User: How does this antibody Fv sit on its target, the molybdopterin synthase sulfur carrier subunit from Alphaproteobacteria?

Target: MKLLYFAWIRDDIGLDGEEISLPDGVKTVGELITLLKSRGDSYERGLRASEELKVAVNLEYANLDTPISDSDEVAFFPPVTGGKND

Starting design: VH: EVQLVQSGAEVKKPGSSVKVSCKASGGTLKLEAISWVRQAPGQGLEWMGAISPLMDTTNYAQKFQGRVTITADESTSTAYMELSSLRSEDTAVYYCARSESNSVYLEYWGQGTLVTVSS VL: NFMLTQPHSVSESPGKTVTISCTRSSGSIGSNFVQWYQQRPGSAPTTVIYEDNKRPSGVPDRFSGSIDSSSNSASLTISGLKTEDEADYYCQSNEDGTVILIFGGGTKLTVL

Predicted complex (target, then binder):
């Protein structure tokens, strides 16, 4: 699975993207976000407000319930509010 | 390398329309936003609007609402800005600028297109 | 909507430090990110600061950005001034909760 990180998400995580092997138990965008946030403080900070983040799966706009597979490309963008945390 | 290349200078009569193109390279236009910013001679920068293809949204500054149309052709990686009912006050350099989707940071700028409106 | 107010012009000698202010008329400057653009005569703008205080690759570290909540303003600071820094500088923010951009009026920097 290919992951892409944009804007302050990229800056917080410290990567513009990465490749991972998707664990068998992770089947949705929401579960993927939970997995990524468990990797450390940089991911938890970068993926904050996960229900408001914008996500694309294979260049298509997605939501937390969107199914994913290990062959997918998943991109993460800030919330529509411009992404600045108060 | 990211580049934005704009169409050439135009001379227009009052009451006509102009359509300026902005060809993007070095990225995926679907994941980006293209803003249009103009600058009248000796004046400051003025944001006109933007298109975000992934979000399927177009936003316009209130001043230009009803006169400006911003579109994108993802197959050619080209954005367009059309300004109608031209007046002499619309004489300006028109820039396109590129950001990531939902970002407010105009990271890369085109070279500008001079549009002159004169009788 | 709000306005961003910048001084019309500032000047300073080579090697010195200059600060250009950008004051928000209503609401909080801290609610949204502030960008700074440099425009040399006859050229397109280029970014020198994004997201309040970050520099794009290739921008020297003598350019810095800051936010001051008490004065409701952003600042661009240029230390070690060089003659090549002579340009127009624009701050930019956005309306709260939107991608609608607002530019400051611009500041002409003269390096004497």
């Amino acid at each position: 699975m290919k992951l892409l990180y944009f804007a302050w998400i990229r800056d917080d995580i410290g990567l513009d993207g990465e490749e991972i092997s998707l664990p068998d138990g992770v089947k949705t965008v929401g579960e993927l976000i939970t997995l990524l946030k468990s990797r450390g403080d940089s991911y938890e900070r970068g993926l904050r407000a996960s229900e408001e983040l914008k996500v694309a799966v294979n260049l298509e706009y997605a939501n937390l319930d969107t199914p994913i597979s290990d062959s997918d490309e998943v991109a993460f963008f800030p919330p529509v509010t411009g992404g600045k945390n108060d | 390398e990211v580049q934005l290349v704009q169409s050439g200078a135009e001379v227009k009569k009052p009451g006509s329309s102009v359509k300026v193109s902005c060809k993007a390279s070095g990225g995926t236009l679907k994941l980006e936003a293209i803003s249009w910013v103009r600058q009248a001679p000796g004046q400051g920068l003025e944001w006109m609007g933007a298109i975000s293809p992934l979000m399927d949204t177009t936003n316009y500054a209130q001043k230009f609402q009803g006169r400006v149309t911003i579109t994108a052709d993802e197959s050619t990686s080209t954005a367009y800005m059309e300004l109608s009912s031209l007046r002499s006050e619309d004489t300006a350099v028109y820039y396109c600028a590129r950001s990531e989707s939902n970002s407010v940071y105009l990271e890369y700028w085109g070279q500008g297109t001079l549009v002159t409106v004169s009788s | 909507n709000f306005m961003l107010t910048q001084p019309h012009s500032v000047s300073e000698s080579p090697g010195k430090t200059v600060t250009i202010s950008c004051t928000r008329s209503s609401g909080s400057i801290g609610s949204n990110f502030v960008q700074w653009y440099q425009q040399r005569p006859g050229s397109a703008p280029t970014t020198v600061i994004y997201e309040d205080n970050k520099r794009p690759s290739g921008v020297p570290d003598r350019f810095s950005g800051s936010i001051d909540s008490s004065s409701n303003s952003a600042s661009l600071t240029i230390s070690g001034l060089k003659t090549e820094d002579e340009a127009d500088y624009y701050c930019q923010s956005n309306e709260d909760g939107t991608v609608i951009l607002i530019f400051g009026g611009g500041t002409k920097l003269t390096v004497l």

Expert: The structures and binding outcomes here are all predictions, with no measurements behind them. H: and L: mark the heavy and light chains, target residues have no prefix, and numbering is sequential along each chain.

In CDR-H1, H:Thr28 and H:Lys30 rest against Leu59, while H:Leu31 covers Phe6, Leu59 and Phe77. In CDR-H2, H:Leu54 meets Ala56 and Phe77, and H:Met55 meets Lys54 and Tyr61. In CDR-H3, H:Glu100 pairs with Arg10, H:Ser101 touches Phe77, and H:Asn102 hydrogen-bonds to the Pro78 backbone. The light chain engages Lys84 and Asp11.

User: What happens with H:Leu31→Ile/H:Asn102→Gln/L:Lys54→Arg/L:Val99→Ala?

Expert: Predicted affinity decreases, so the starting design remains the incumbent, the best so far. The mutant has no reliable pose. Even conservative mutations alter geometry: glutamine may overreach the Pro78 backbone, isoleucine branches earlier than leucine, and arginine could reshape CDR-L2's salt bridge to Asp11. H:Leu31 and H:Asn102 start with firmer contacts than L:Val99, which only grazes Vals80's side of the interface from CDR-L3.

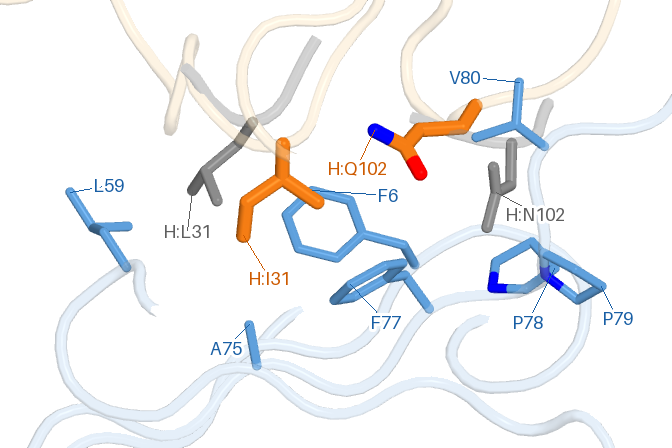
H:Asn102→Gln/H:Leu31→Ile, with old side chains gray, new ones orange, and target residues including Phe6, Phe77 and Pro78 blue. Each close-up shows one of several predicted models, with close polar atoms joined by dashes; the text follows the consensus of the predictions, so the two can differ.

User: And H:Thr28→Glu/L:Gly97→Ala?

Expert: The pair is predicted to be harmless but no improvement, and the incumbent stays. H:Glu28 only brushes Leu59, where threonine sits snugly, suggesting that contact matters little. In CDR-L3, alanine skims Val80 and Thr81 just as glycine does.

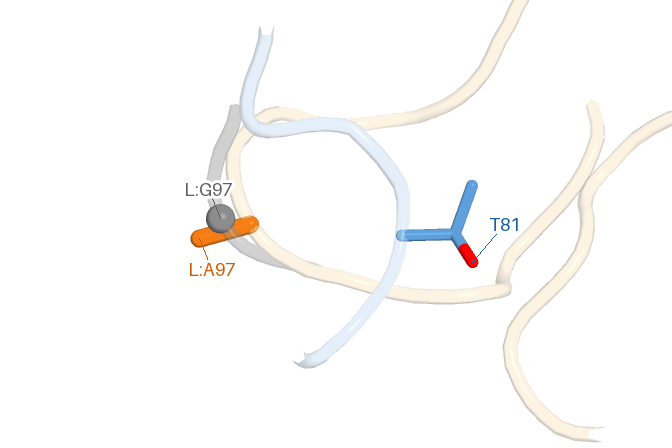
L:Gly97→Ala with target Thr81.

User: What about H:Glu100→Asp/L:Asp52→Asn?

Expert: This is expected to hurt, and the mutant cannot be placed with confidence. One mutation shortens the acid facing Arg10; the other removes the CDR-L2 charge that pairs with Lys84. Either salt bridge could suffer, and this mutant cannot separate them.

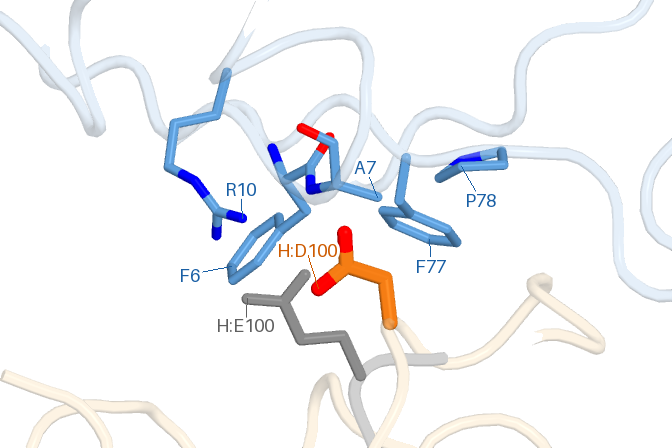
H:Glu100→Asp with target Phe6, Ala7 and Arg10.

User: How does H:Thr28→Trp/H:Asn102→Trp/L:Phe33→Asp/L:Glu51→Val fare?

Expert: It is computed to be unfavorable. No dependable pose emerges, but tryptophan may be too bulky for asparagine's place beside Pro78, and CDR-L1 gives up the ring lying against Lys84. Any relief from removing L:Glu51's negative charge near Asp11 appears insufficient.

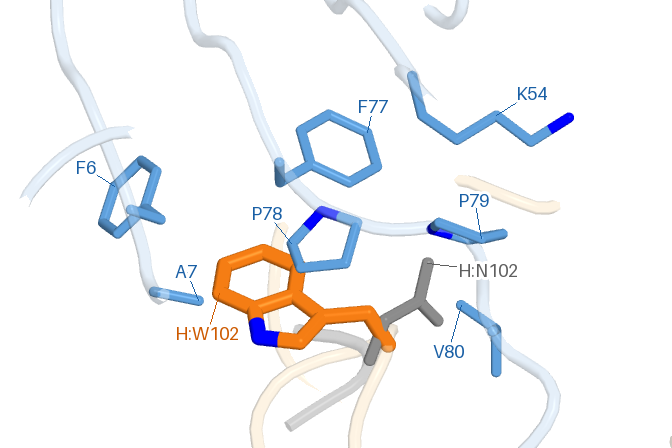
H:Asn102→Trp with target Pro78, Pro79 and Val80.

User: And H:Leu54→Phe/H:Asn102→Met?

Expert: Predicted affinity decreases, with the new contacts uncertain. Methionine's side chain cannot donate asparagine's hydrogen bond to Pro78, and a rigid ring may fit less well than leucine against Ala56 and Phe77.

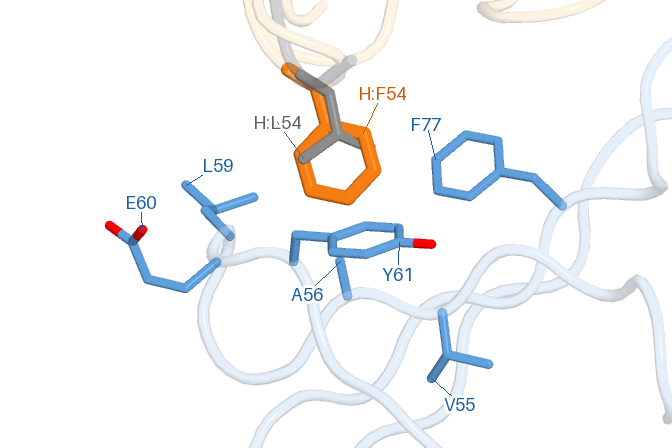
H:Leu54→Phe with target Ala56, Tyr61 and Phe77.

User: What does H:Glu100→Arg/L:Ile29→Leu do?

Expert: It is predicted to be harmful. With no trustworthy pose, repulsion is only an inference: a positive side chain replaces Arg10's acidic partner. L:Ile29 hardly reaches Lys84, though replacing it could alter CDR-L1's shape.

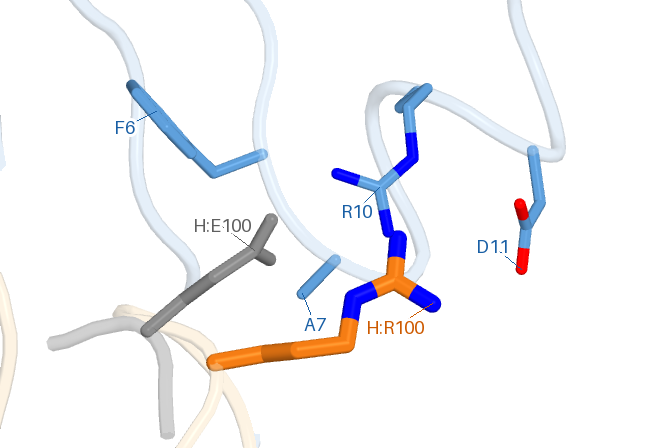
H:Glu100→Arg laid onto the earlier design's pose, with target Phe6, Ala7, Arg10 and Asp11.

User: How about H:Lys30→Tyr/H:Leu31→Ile/H:Glu100→Ile/L:Asn32→Glu?

Expert: The combination is expected to hurt, and its placement is unresolved. Isoleucine cannot reproduce glutamate's salt bridge to Arg10 or offer a side-chain hydrogen bond to Ala7. The other mutations may disturb packing around Leu59 and CDR-L1's backbone hydrogen bond to Lys84.

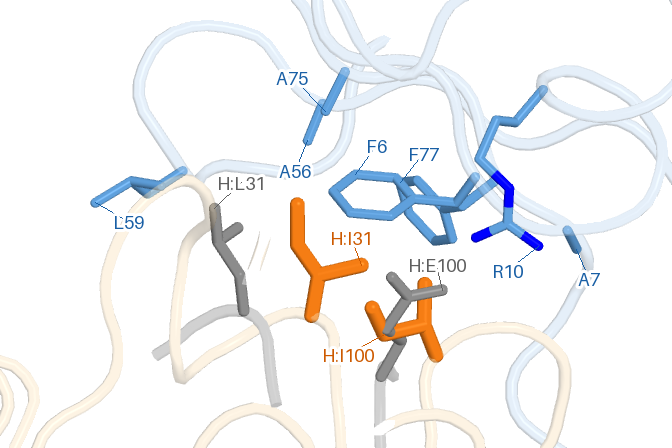
H:Leu31→Ile/H:Glu100→Ile with target Phe6, Arg10 and Leu59.

User: And H:Leu31→Ile/H:Ser101→Met/H:Asn102→Gln/L:Phe33→Leu?

Expert: Predicted affinity decreases, and no pose is convincing. The longer CDR-H3 side chains might crowd Phe77 and Pro78, while leucine offers Lys84 no aromatic face. The blame cannot be assigned to one mutation.

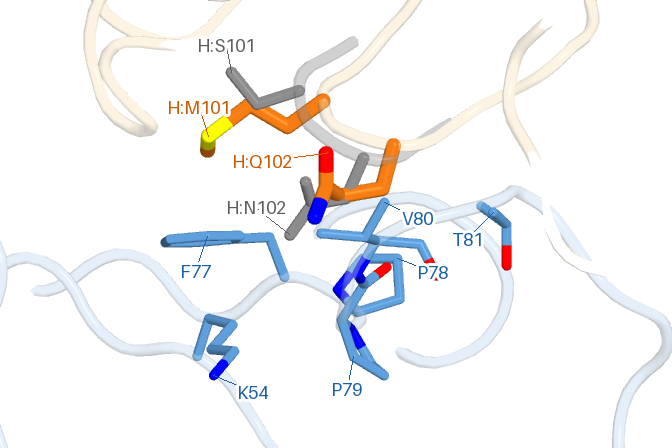
H:Asn102→Gln/H:Ser101→Met with target Phe77, Pro78 and Val80.

User: What about H:Leu31→Tyr/H:Met55→Phe?

Expert: Predicted affinity increases, making this mutant the incumbent. H:Tyr31 keeps leucine's contacts, extends to Leu4 and Ala75, and hydrogen-bonds to Glu73. H:Phe55 retains Lys54 and Tyr61 and adds Phe77, while H:Asn102 now nestles against Pro78. The rings plausibly cover the hydrophobic face of the target's strands more fully, though their separate contributions are unknown.

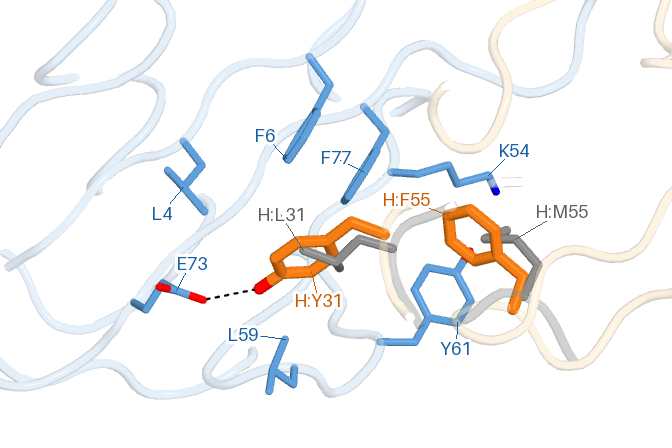
H:Leu31→Tyr/H:Met55→Phe with target Leu4, Tyr61, Glu73 and Phe77.

User: How does H:Tyr31→Phe/H:Leu54→Thr/L:Asp52→Tyr/L:Thr98→Phe compare?

Expert: It is computed to be strongly unfavorable and lacks a reliable pose. It removes the hydroxyl facing Glu73, some hydrophobic bulk against Ala56 and Phe77, and the charge paired with Lys84. CDR-L3 also gains a ring near Val80 and Gly82. Any of these could contribute.

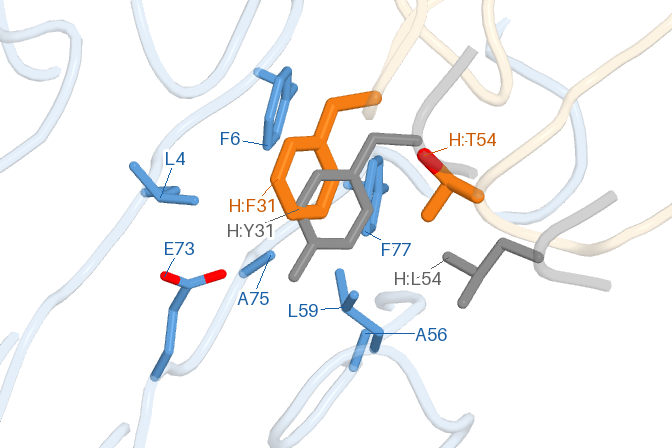
H:Tyr31→Phe/H:Leu54→Thr with target Ala56, Glu73 and Phe77.

User: And H:Glu32→Tyr/H:Asp56→Glu?

Expert: This is expected to help, and both mutations join the incumbent. In CDR-H1, tyrosine lies against Phe6, where glutamate has no lasting contact. Elsewhere, H:Leu54 gains Glu60 and H:Asn102 gains Pro79. Neither H:Asp56 nor H:Glu56 steadily engages the target from CDR-H2, so aromatic packing is the likelier, but unisolated, explanation.

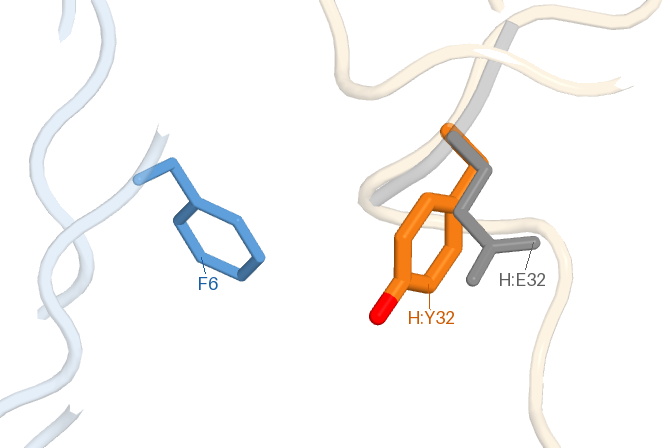
H:Glu32→Tyr with target Phe6.

User: What happens with H:Tyr31→Leu/H:Tyr32→Glu/H:Glu56→Asp/H:Thr58→Ile?

Expert: Predicted affinity decreases. H:Leu31 holds only Leu59, losing tyrosine's broad coverage and Glu73 bond, and H:Glu32 lets go of Phe6. The CDR-H2 mutations make no steady contact. A new hydrogen bond from H:Lys30 to the Leu59 backbone apparently cannot make up for the rings.

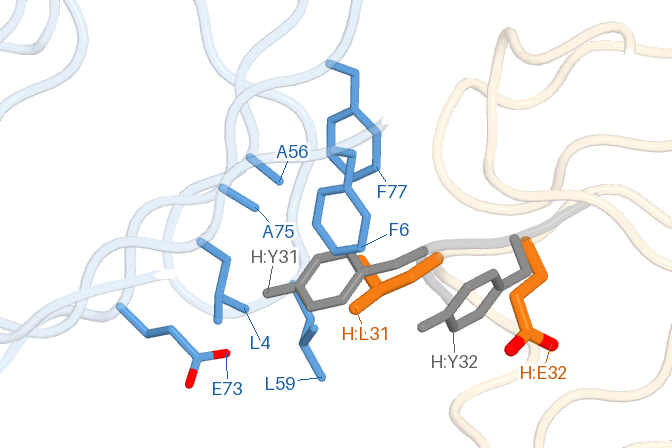
H:Tyr31→Leu/H:Tyr32→Glu with target Phe6, Leu59 and Glu73.

User: What about H:Glu100→Asp?

Expert: It is predicted to be helpful and is carried forward. Aspartate keeps the Phe6 contact, Ala7 backbone hydrogen bond and Arg10 salt bridge, and now also packs against Ala7. Hydrogen bonds appear from H:Lys30 to the Leu59 backbone and from framework L:Tyr50 to Asp11. The shorter acid may allow closer seating. Its earlier setback may therefore reflect L:Asp52→Asn or the different background.

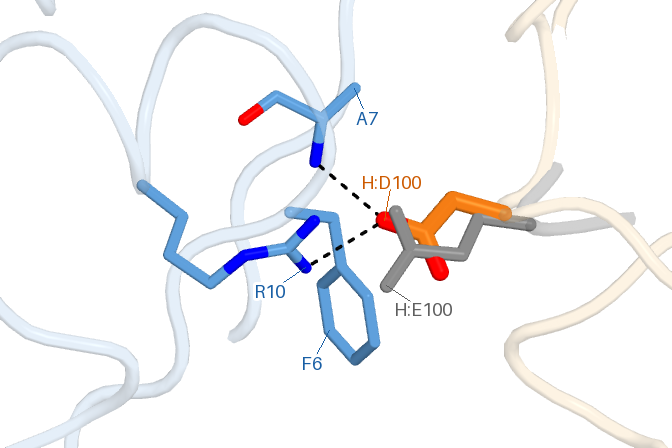
H:Glu100→Asp with target Phe6, Ala7 and Arg10.

User: And H:Tyr31→Phe/H:Ser101→Leu/L:Gly30→Gln/L:Glu51→Phe?

Expert: Predicted affinity decreases sharply, leaving no credible pose. The hydroxyl that bonds to Glu73 is again missing. However, leucine could also crowd Phe77, and the light chain adds bulk near Lys84 and Asp11, so the cause remains open.

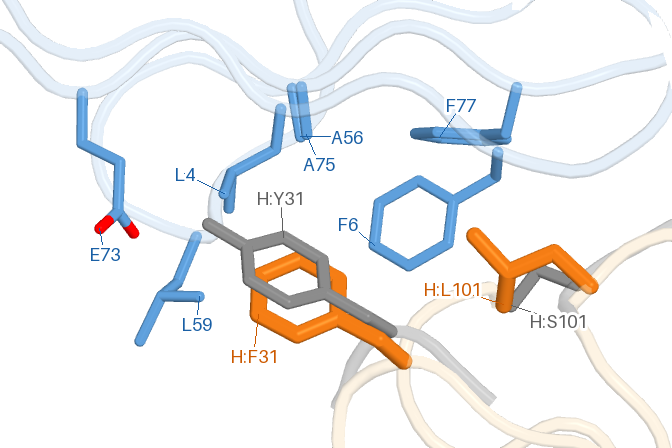
H:Tyr31→Phe/H:Ser101→Leu with target Phe6, Glu73 and Phe77.

User: How does H:Thr58→Ile/H:Ser101→Gly/H:Tyr105→Leu/L:Gly30→Glu fare?

Expert: It is computed to be favorable and becomes the incumbent, though the contacts do not explain why. H:Gly101 merely brushes Phe77 and Pro78, and H:Lys30 loses its hydrogen bond. Positions H:58 and H:105, the latter in CDR-H3, have no steady contact before or after. In CDR-L1, L:Glu30 keeps glycine's backbone bond to Lys84, and its charge might suit that lysine.

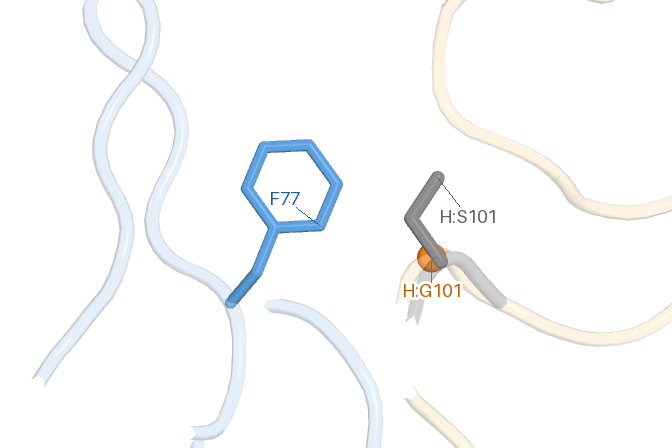
H:Ser101→Gly with target Phe77.

User: What does H:Phe55→Tyr do?

Expert: It is expected to hurt badly. Tyrosine loses phenylalanine's contacts with Lys54, Tyr61 and Phe77. H:Leu54 shifts from Ala56 and Phe77 to Leu59, H:Glu56 meets Tyr61, and H:Asn102 loses its packing against Pro78. Only a hydroxyl is added, which suggests this spot lacks either room or a polar partner for it.

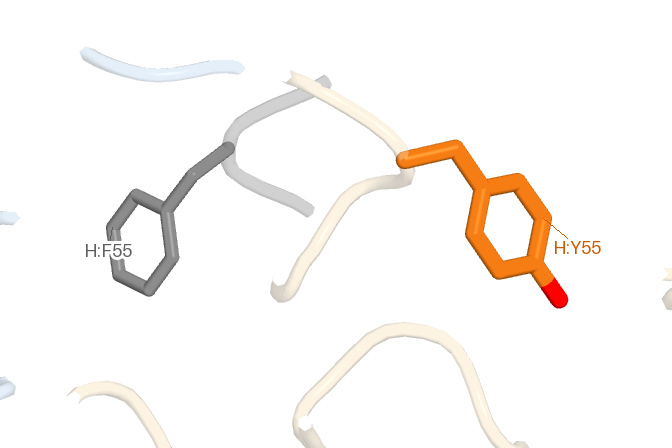
H:Phe55→Tyr with the old binder laid onto the new pose and no target residue close enough to draw.

User: And H:Asn102→Gly/H:Val104→Thr/L:Glu30→Gly/L:Asp52→Asn?

Expert: The mutant is predicted to be harmful, so the incumbent stands. H:Gly102 loses the Pro78 hydrogen bond and Val80 contact, only grazing the prolines. Both mutated light-chain positions release Lys84, although L:Phe33 picks up Gly83. Position H:104 has no steady contact either way. A looser hold on the target's C-terminal tail is a plausible cause.

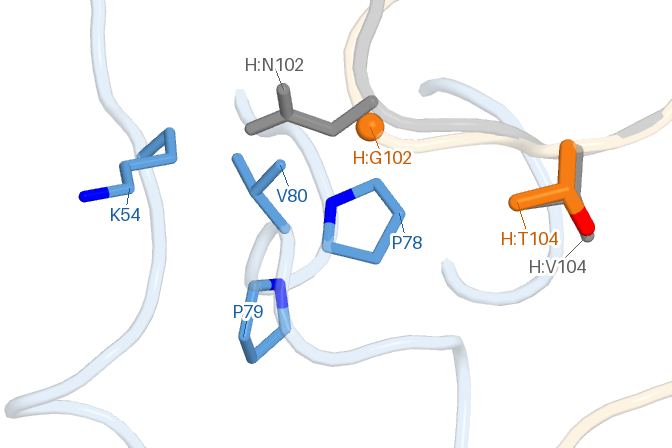
H:Asn102→Gly/H:Val104→Thr with target Lys54, Pro78, Pro79 and Val80.

User: Which design is best overall?

Expert: The incumbent, whose predicted affinity is far above the start's and whose interface is confidently modelled. It carries H:Leu31→Tyr/H:Glu32→Tyr/H:Met55→Phe/H:Asp56→Glu/H:Thr58→Ile/H:Glu100→Asp/H:Ser101→Gly/H:Tyr105→Leu/L:Gly30→Glu.

Final design: VH: EVQLVQSGAEVKKPGSSVKVSCKASGGTLKYYAISWVRQAPGQGLEWMGAISPLFETINYAQKFQGRVTITADESTSTAYMELSSLRSEDTAVYYCARSDGNSVLLEYWGQGTLVTVSS VL: NFMLTQPHSVSESPGKTVTISCTRSSGSIESNFVQWYQQRPGSAPTTVIYEDNKRPSGVPDRFSGSIDSSSNSASLTISGLKTEDEADYYCQSNEDGTVILIFGGGTKLTVL

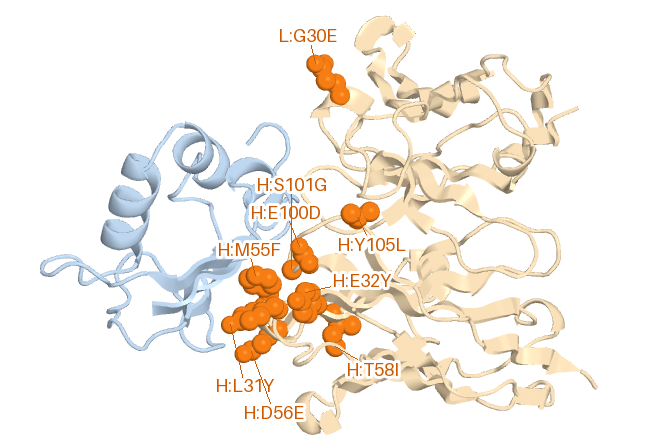
The final complex, with the target pale blue, the binder pale orange, and side chains that differ from the start as orange spheres.

User: What does this target want from a binder?

Expert: The predictions favor aromatic and hydrophobic cover around Phe6 and Phe77: tyrosine at H:31, which also reaches Glu73, tyrosine at H:32, leucine at H:54 and phenylalanine at H:55. Around that patch they favor matched polar partners: a short acid at H:100 for Arg10, asparagine at H:102 for the Pro78 backbone, and aspartate at L:52 for Lys84, which CDR-L1 also holds. L:Tyr50 and L:Lys54 attend to Asp11.

They argue most clearly against tyrosine at H:55. Less certainly, since the evidence comes from combined mutations, they disfavor removing the H:Tyr31 hydroxyl, losing the acid at H:100 or L:52, enlarging H:101, and replacing H:Asn102.